# A minibinder against a bacterial DUF1877 domain-containing protein

The binder covered a largely acidic surface of a bacterial DUF1877 domain-containing protein, made up of carboxylate-rich loops beside a helix with exposed aromatic rings. All structures and binding outcomes described here were computed, and none came from an experiment.

Target sequence: MFFALTEDQEAALMATRDDSEVRAFVEEVEMGDWDGVPLDCETDKAWDALHRCLSDGTLGCGRRLSPLDMAVLGGGHHYEGDDYVVAHLRADEAAQVAEALKTVDQSWMRQRYNRIDPGDYQGVLSDEDFDYTWYWFTKMRDFYLEAAAANRAVIFTVDQ

Starting binder, 63 residues: SRTERRAYRKYEAIYARYVYENGGEFTDDVDLDDVYEWGKENYLDEEDEELLRLAIERLKRRR

A model of the two together, with the target as the first chain:
Amino acid sequence: MFFALTEDQEAALMATRDDSEVRAFVEEVEMGDWDGVPLDCETDKAWDALHRCLSDGTLGCGRRLSPLDMAVLGGGHHYEGDDYVVAHLRADEAAQVAEALKTVDQSWMRQRYNRIDPGDYQGVLSDEDFDYTWYWFTKMRDFYLEAAAANRAVIFTVDQ
Amino acid sequence: SRTERRAYRKYEAIYARYVYENGGEFTDDVDLDDVYEWGKENYLDEEDEELLRLAIERLKRRR
């Protein structure tokens, strides 16, 4: 799930000292009474295919080939365990991602999707899985545009 | 409200799974009662059922 953080929320994230505090922080973002308008986006199971399409086709991170490869698993990773992910973009990085996402159309995404290795992908590659992936891409793109307009940092969170 | 936002996020997830698993197309023309009953039978606990029900009630008012 994606969250666009206020400055106070980003400061609280940066103050976390271990994985337990990181999990507690994310729960507080979802459930707490923060100043400012809540801004979030689900991607359900599509985050895997989205990251592969926007990056090198793998679940690897940190290559920084373009702003697109930062959209899901890029930036700073605040969780050290292997059962959870918190990937964090600063507001300036999130704005670069938002701008790059405008250039992605369905045909471009399909070409990238077709390059995913069936043996590496956790789901089943299909037209239905692509349509599901594209549905969530449009939600994620709209989220990034809103986050950039609000000049907010962005985090992606997922239980593995 | 926070509850309405959570309800809408629950709907989005269940809707997308419904379309994916039932071979449909992503359109605005779904039977919201079918999405609710399918979600209840396949993915939801009692708390999530109430969130989905709230979202569907709101969506029916907009149609």
């Amino acid at each position: 799930m994606f969250f666009a953080l206020t400055e106070d929320q980003e400061a609280a994230l940066m103050a976390t000292r271990d994985d337990s505090e990181v999990r507690a922080f994310v729960e507080e973002v979802e459930m707490g009474d923060w100043d400012g308008v809540p801004l979030d986006c689900e991607t359900d199971k599509a985050w895997d295919a989205l990251h592969r399409c926007l990056s090198d086709g793998t679940l690897g991170c940190g290559r920084r080939l373009s702003p697109l490869d930062m959209a899901v698993l890029g930036g700073g990773h605040h969780y050290e365990g292997d059962d959870y992910v918190v990937a964090h973009l600063r507001a300036d990085e999130a704005a670069q991602v938002a701008e790059a996402l405008k250039t992605v159309d369905q045909s471009w995404m399909r070409q990238r999707y077709n390059r995913i290795d069936p043996g590496d992908y956790q789901g089943v590659l299909s037209d239905e899985d692509f349509d599901y992936t594209w549905y969530w891409f449009t939600k994620m793109r709209d989220f990034y545009l809103e986050a950039a307009a609000a000049n907010r940092a962005v985090i992606f969170t997922v239980d593995q | 409200s926070r509850t309405e936002r959570r309800a809408y996020r629950k709907y989005e997830a269940i809707y997308a799974r419904y379309v994916y698993e039932n071979g449909g197309e992503f359109t605005d023309d779904v039977d919201l009662d079918d999405v609710y009953e399918w979600g209840k039978e396949n993915y939801l606990d009692e708390e999530d059922e109430e969130l989905l029900r709230l979202a569907i009630e709101r969506l029916k008012r907009r149609r």

The target's aromatic patch comprised Tyr132, Tyr135 and Trp136, flanked by Glu128, Asp129, Asp131 and Lys139. The loops contributed Asp40, Glu42 and Asp44. The binder lay across both regions using helix 1 and the loop after it.

Each candidate was made from, and compared with, the best design up to that point, called the reference. Edited residues always belong to the binder, and their contact partners to the target.

## The aromatic patch and its acidic rim

The first candidate carried Phe26→Ile in the binder's loop. On this prediction, the edit would make binding weaker. Phenylalanine had packed against the target's Asp131, Tyr132 and Tyr135, whereas isoleucine reached only Tyr135. Several helix 1 contacts also rearranged. A short, branched side chain probably could not span the patch as a flat ring did.

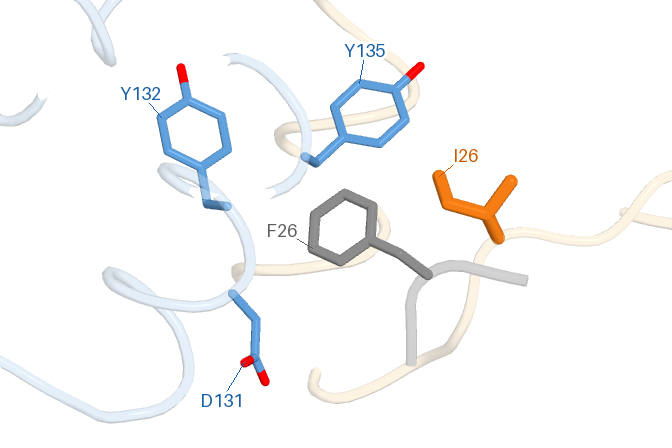
Phe26→Ile beside target Asp131, Tyr132 and Tyr135, with the old side chain in gray, the new one in orange and target residues in blue. These views use one predicted model apiece and draw its polar contacts as dashes; the text follows the consensus of the predictions, so the two can differ.

Arg5→Ser with Tyr20→Val, both in helix 1, was predicted to reduce affinity sharply. Serine gave up arginine's salt bridge to target Asp40 and its packing on Pro38. Valine kept Tyr132 but lost Glu128 and Asp129. Both shorter side chains shed contacts, so either could have been responsible.

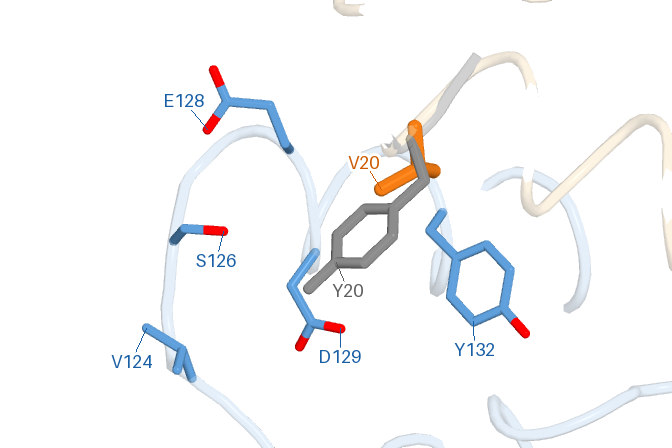
Tyr20→Val near target Glu128, Asp129 and Tyr132.

With Ala16→Val and Tyr20→His, the modelled hold on the target was essentially unchanged. Valine met the same three target rings as alanine. Histidine stayed on Tyr132 and exchanged Glu128 and Asp129 for Asp131, while binder Arg9 gained a salt bridge to target Glu30. A smaller ring may therefore suffice at position 20.

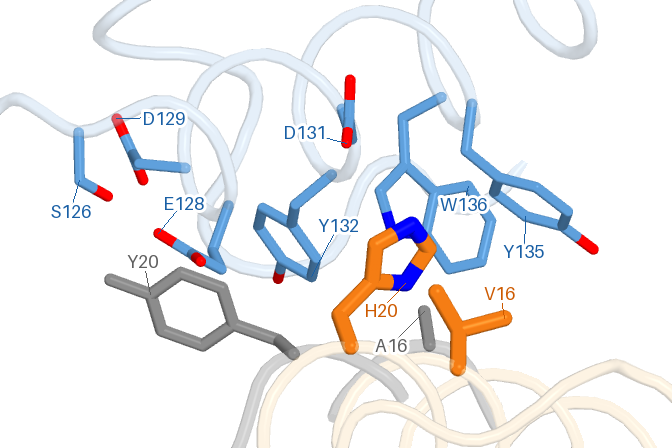
Tyr20→His and Ala16→Val near target Asp131, Tyr132, Tyr135 and Trp136.

Phe26→Leu was likely a major setback for binding. The complex could no longer be modelled reliably, so leucine's contacts were unknown. As with isoleucine, hydrophobicity alone seemed unable to replace the ring that had lain against target Tyr132 and Tyr135.

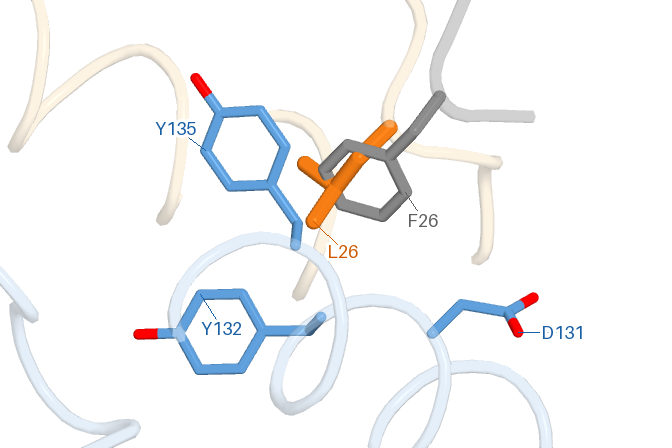
Phe26→Leu with target Asp131, Tyr132 and Tyr135.

## Around Asp44 and Tyr135

In the candidate combining Tyr15→Met and Arg17→Ser, the predicted interaction was greatly weakened. Binder Tyr15 had packed on target Tyr135, and Arg17 had formed a salt bridge with Asp44. No dependable binding geometry emerged, and the loss of the ring could not be separated from the loss of the charge.

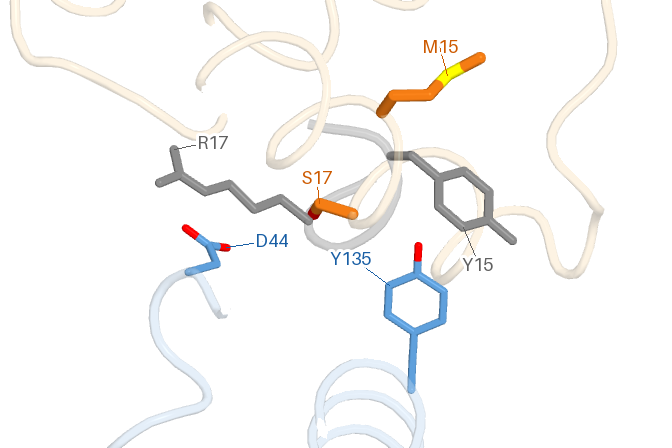
Arg17→Ser and Tyr15→Met with target Asp44 and Tyr135.

Ala16→Val with Arg17→Ile would, by the prediction, make binding much weaker. The binder's placement was again uncertain. Because Val16 had been tolerated alongside His20, suspicion fell mainly on isoleucine, which has no charge to pair with target Asp44.

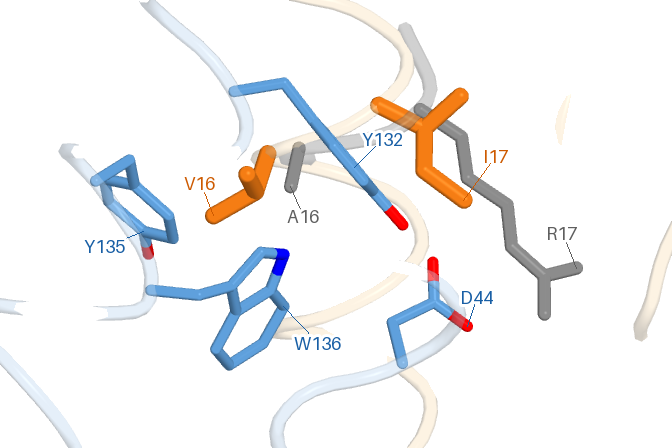
Arg17→Ile and Ala16→Val, laid onto the earlier design's pose, with target Asp44, Tyr132, Tyr135 and Trp136.

Phe26→Tyr was predicted to enhance affinity, and this candidate became the reference. Tyrosine packed on the same target residues as phenylalanine: Asp131, Tyr132 and Tyr135. Its hydroxyl might suit the polar edge of the patch, but no new hydrogen bond was seen at this position, and its contacts did not explain the gain.

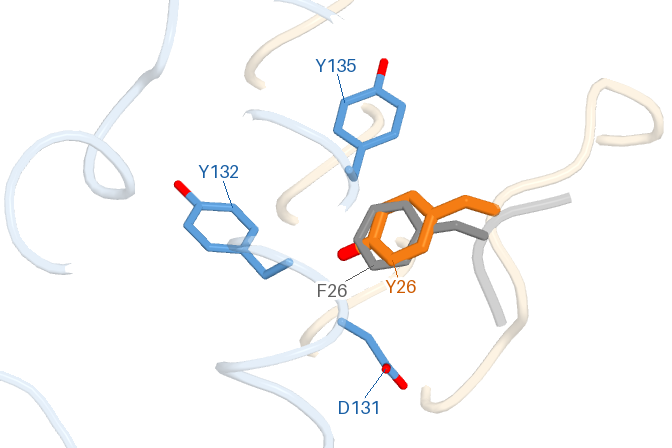
Phe26→Tyr against target Asp131, Tyr132 and Tyr135.

## From the Met31 region to Trp136

With Arg2→Met and Glu12→Leu, the computed hold stayed about the same. In the new reference, binder Arg2 had hydrogen-bonded to the backbone of target Gly32, Trp34 and Gly36. Methionine instead packed on Met31, Gly32 and Pro38. Leucine traded Glu12's salt bridge with Lys139 for packing on Trp136. Either those polar contacts mattered little or the new packing compensated.

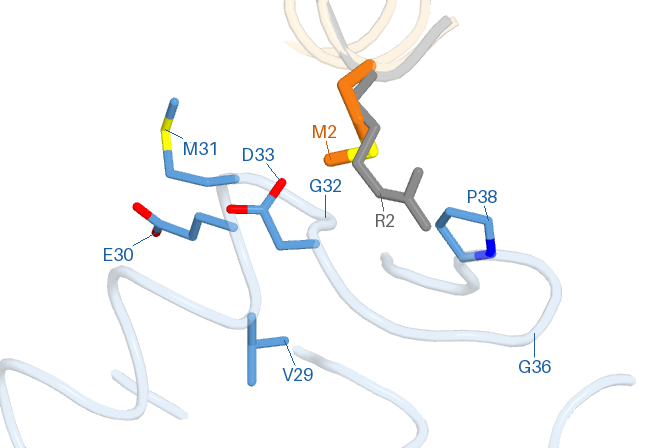
Arg2→Met near target Met31, Gly32 and Pro38.

Arg2→Tyr alone was likely a wash for binding. Tyrosine lost the backbone hydrogen bonds and rested on target Glu30 and Met31, while binder Arg5 moved its own backbone hydrogen bond from Pro38 to Glu30. This end of the helix appeared to accept several arrangements.

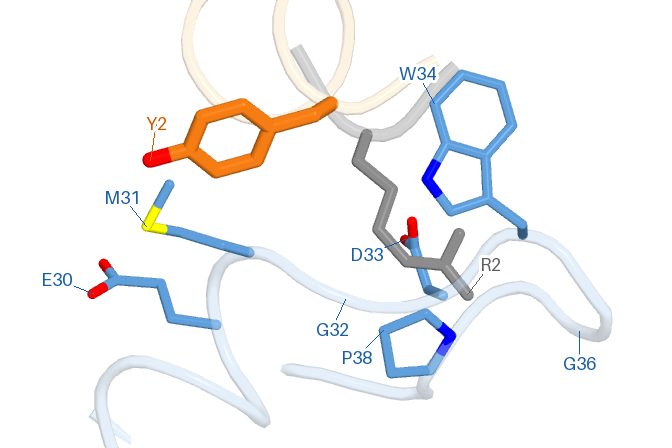
Arg2→Tyr near target Glu30, Met31 and Trp34.

In the Arg2→Leu, Arg17→Ala candidate, the modelled interaction was severely weakened, and no trustworthy complex was obtained. Position 2 had already accepted two uncharged residues, so removal of the salt bridge between binder Arg17 and target Asp44 was the more plausible cause.

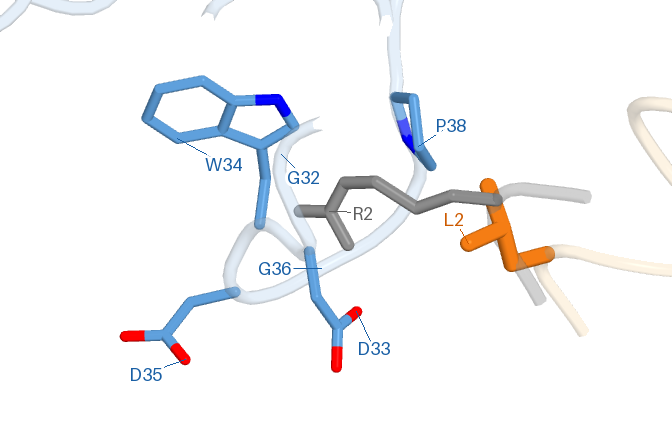
Arg2→Leu near target Gly32, Trp34, Gly36 and Pro38.

Ala13→Ile with Glu37→Ala was predicted to make binding stronger, and both edits were carried into a new reference. Alanine 13 had touched target Asp44, whereas isoleucine packed on Glu42 and Trp136, plausibly filling space between the acidic loop and the aromatic patch. Binder Arg2 also shifted to Met31. Position 37, in helix 2, made no persistent target contact with either residue, although removing a negative charge could help against an acidic surface. Neither edit was tested alone.

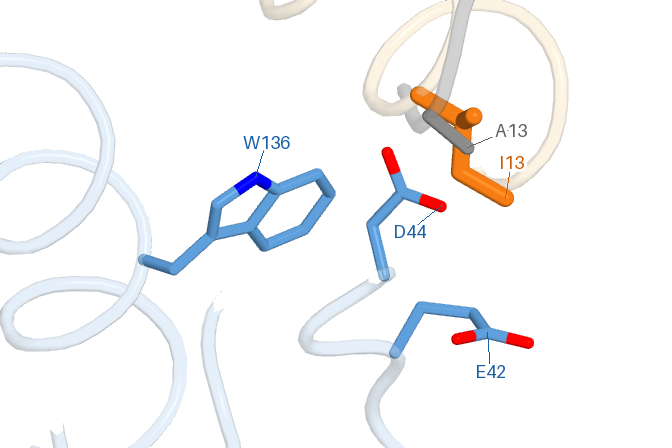
Ala13→Ile among target Glu42, Asp44 and Trp136.

Compared with this reference, Arg2→Trp with Tyr26→Met was predicted to reduce affinity greatly. Tryptophan only grazed target Glu30 and Met31, losing arginine's hydrogen bond to the Met31 backbone. Methionine kept Tyr135 but lost Asp131 and Tyr132, just as isoleucine had. The missing ring at position 26 probably contributed, though a cost from the bulky tryptophan could not be excluded.

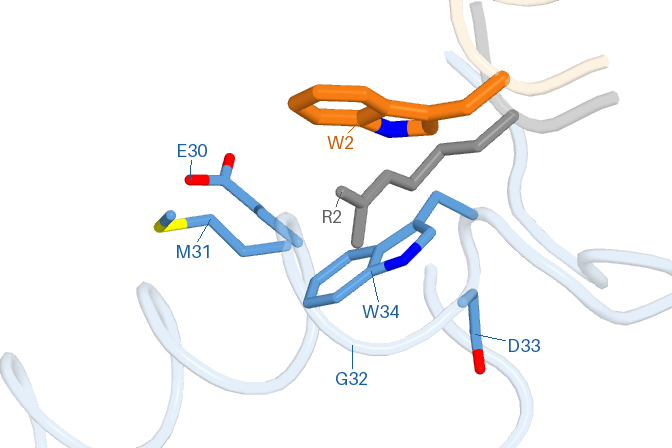
Arg2→Trp near target Glu30 and Met31.

## Tyr135, Lys139 and the Asp40 loop

With Tyr15→Glu, the predicted hold loosened considerably. Tyrosine had packed on target Tyr135, which glutamate scarcely reached, and binder Glu12 lost its packing on Trp136. A carboxylate was presumably a poor substitute for a broad ring, especially facing an already acidic target.

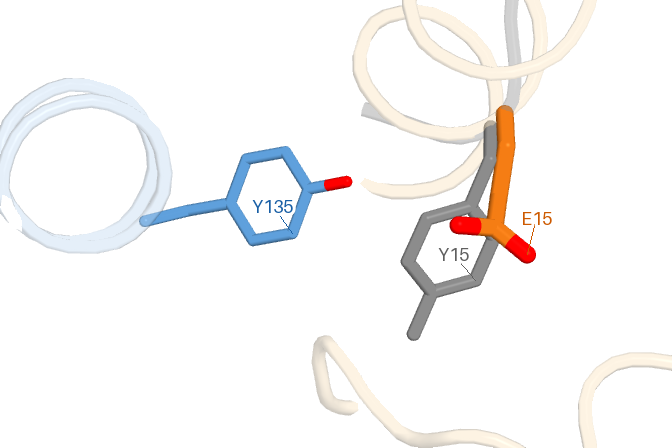
Tyr15→Glu beside target Tyr135.

Glu12→Lys was likely neutral for binding. The charge reversal removed the salt bridge to target Lys139 but kept packing on Trp136, and binder Arg9 gained a salt bridge with Glu30. Together with the earlier leucine, this suggested that the pairing with Lys139 was dispensable.

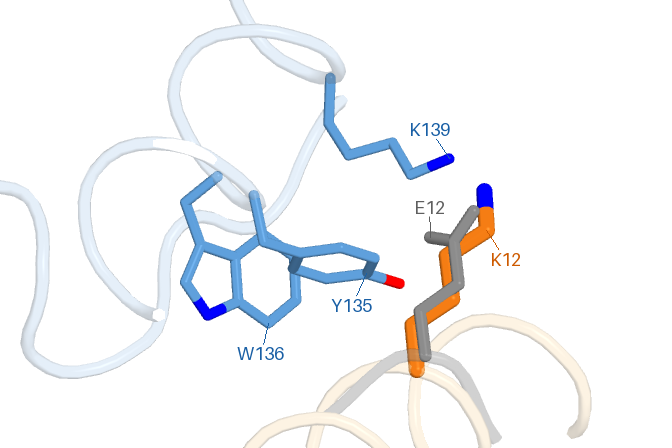
Glu12→Lys near target Tyr135, Trp136 and Lys139.

In the Tyr15→Phe, Tyr26→Leu candidate, the computed interaction was far weaker. Both tyrosines had packed on target Tyr135, and without them the binder had no well-defined placement. Leucine at position 26 had produced the same result alone, so little could be concluded about Phe15.

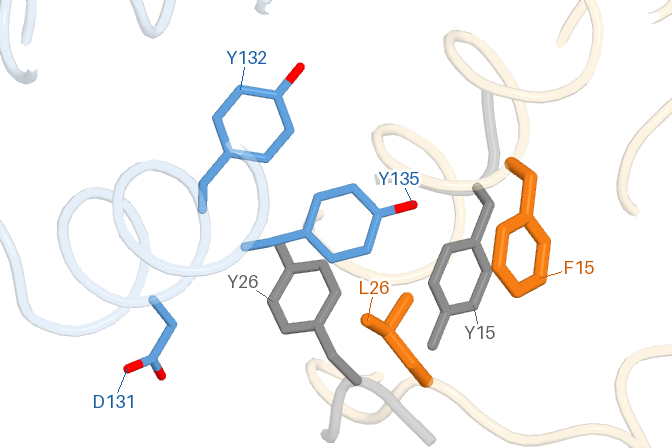
Tyr26→Leu and Tyr15→Phe with target Asp131, Tyr132 and Tyr135.

Arg9→Tyr, on this prediction, would make binding weaker. Tyrosine kept arginine's packing on target Met1, added packing on Asp40, Cys41 and Glu42, and hydrogen-bonded to Asp40, including its backbone. However, the salt bridge to Asp40 was gone. Positive charge seemed to be worth more beside this acidic loop than broader neutral contact.

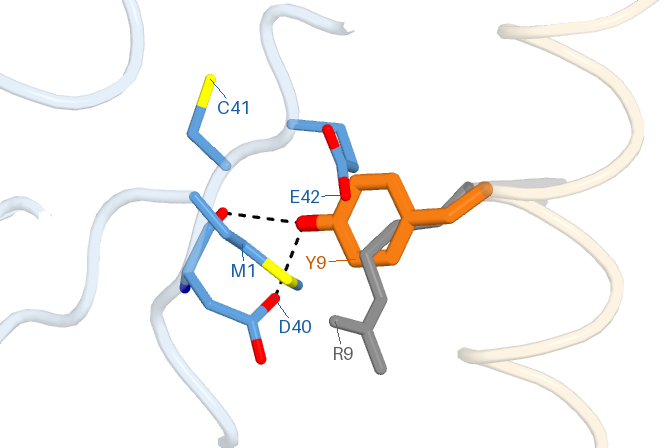
Arg9→Tyr against target Met1, Asp40, Cys41 and Glu42.

Glu12→Asp with Tyr26→Phe was predicted to roughly preserve affinity, and the reference was retained. Aspartate kept both target Trp136 and the Lys139 salt bridge, phenylalanine kept Asp131, Tyr132 and Tyr135, and binder Arg9 gained a salt bridge with Glu30. Tyrosine's earlier advantage either depended on context or was offset here by Asp12.

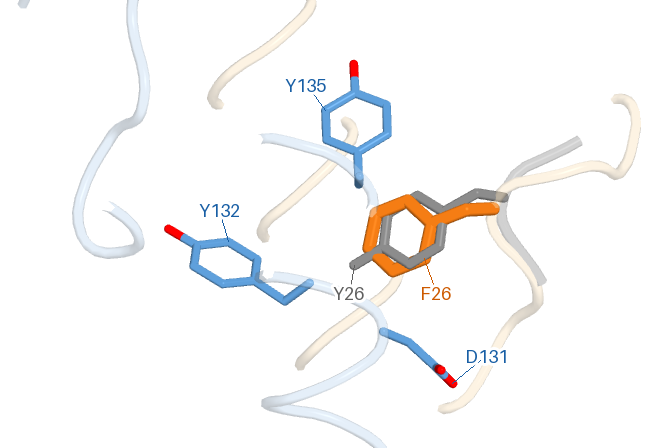
Tyr26→Phe against target Asp131, Tyr132 and Tyr135.

## The interface as a whole

The best design carried Ala13→Ile, Phe26→Tyr and Glu37→Ala. Its interface was modelled with confidence, and it was predicted to bind far better than the starting binder.

Final binder: SRTERRAYRKYEIIYARYVYENGGEYTDDVDLDDVYAWGKENYLDEEDEELLRLAIERLKRRR

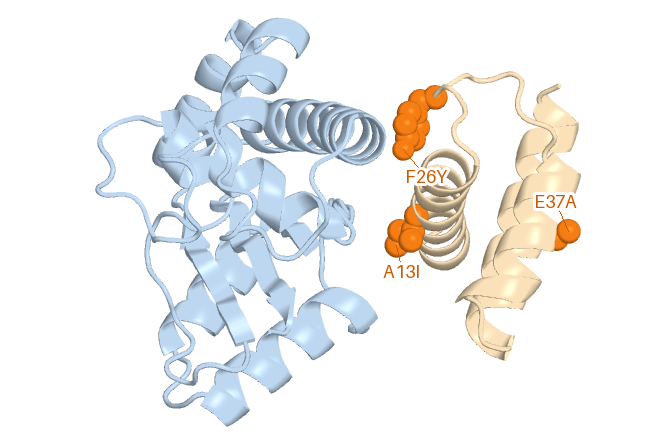
The final complex, with the target in pale blue, the binder in pale orange and the side chains that differ from the start as orange spheres.

The predictions favored rings against the target's aromatic patch. Binder position 26 did best with tyrosine or phenylalanine spanning target Asp131, Tyr132 and Tyr135, and Tyr15 was best kept against Tyr135. Position 20 accepted tyrosine or histidine, and position 16 alanine or valine, although those alternatives were tolerated as a pair. Isoleucine at position 13, reaching target Glu42 and Trp136, was favored in combination with Ala37.

Along the acidic loop, the predictions favored arginines: binder Arg9 and probably Arg5 against target Asp40, and Arg17 against Asp44. Every candidate lacking Arg17 was predicted to bind far worse, though each carried a second edit. Binder positions 2 and 12 were more permissive, with methionine or tyrosine tolerated at 2, and leucine, lysine or aspartate at 12.

The changes to avoid, on these predictions, were aliphatic side chains at position 26, glutamate at 15, and neutral replacements for the arginines facing target Asp40 and Asp44, even when the replacement touched more of the target.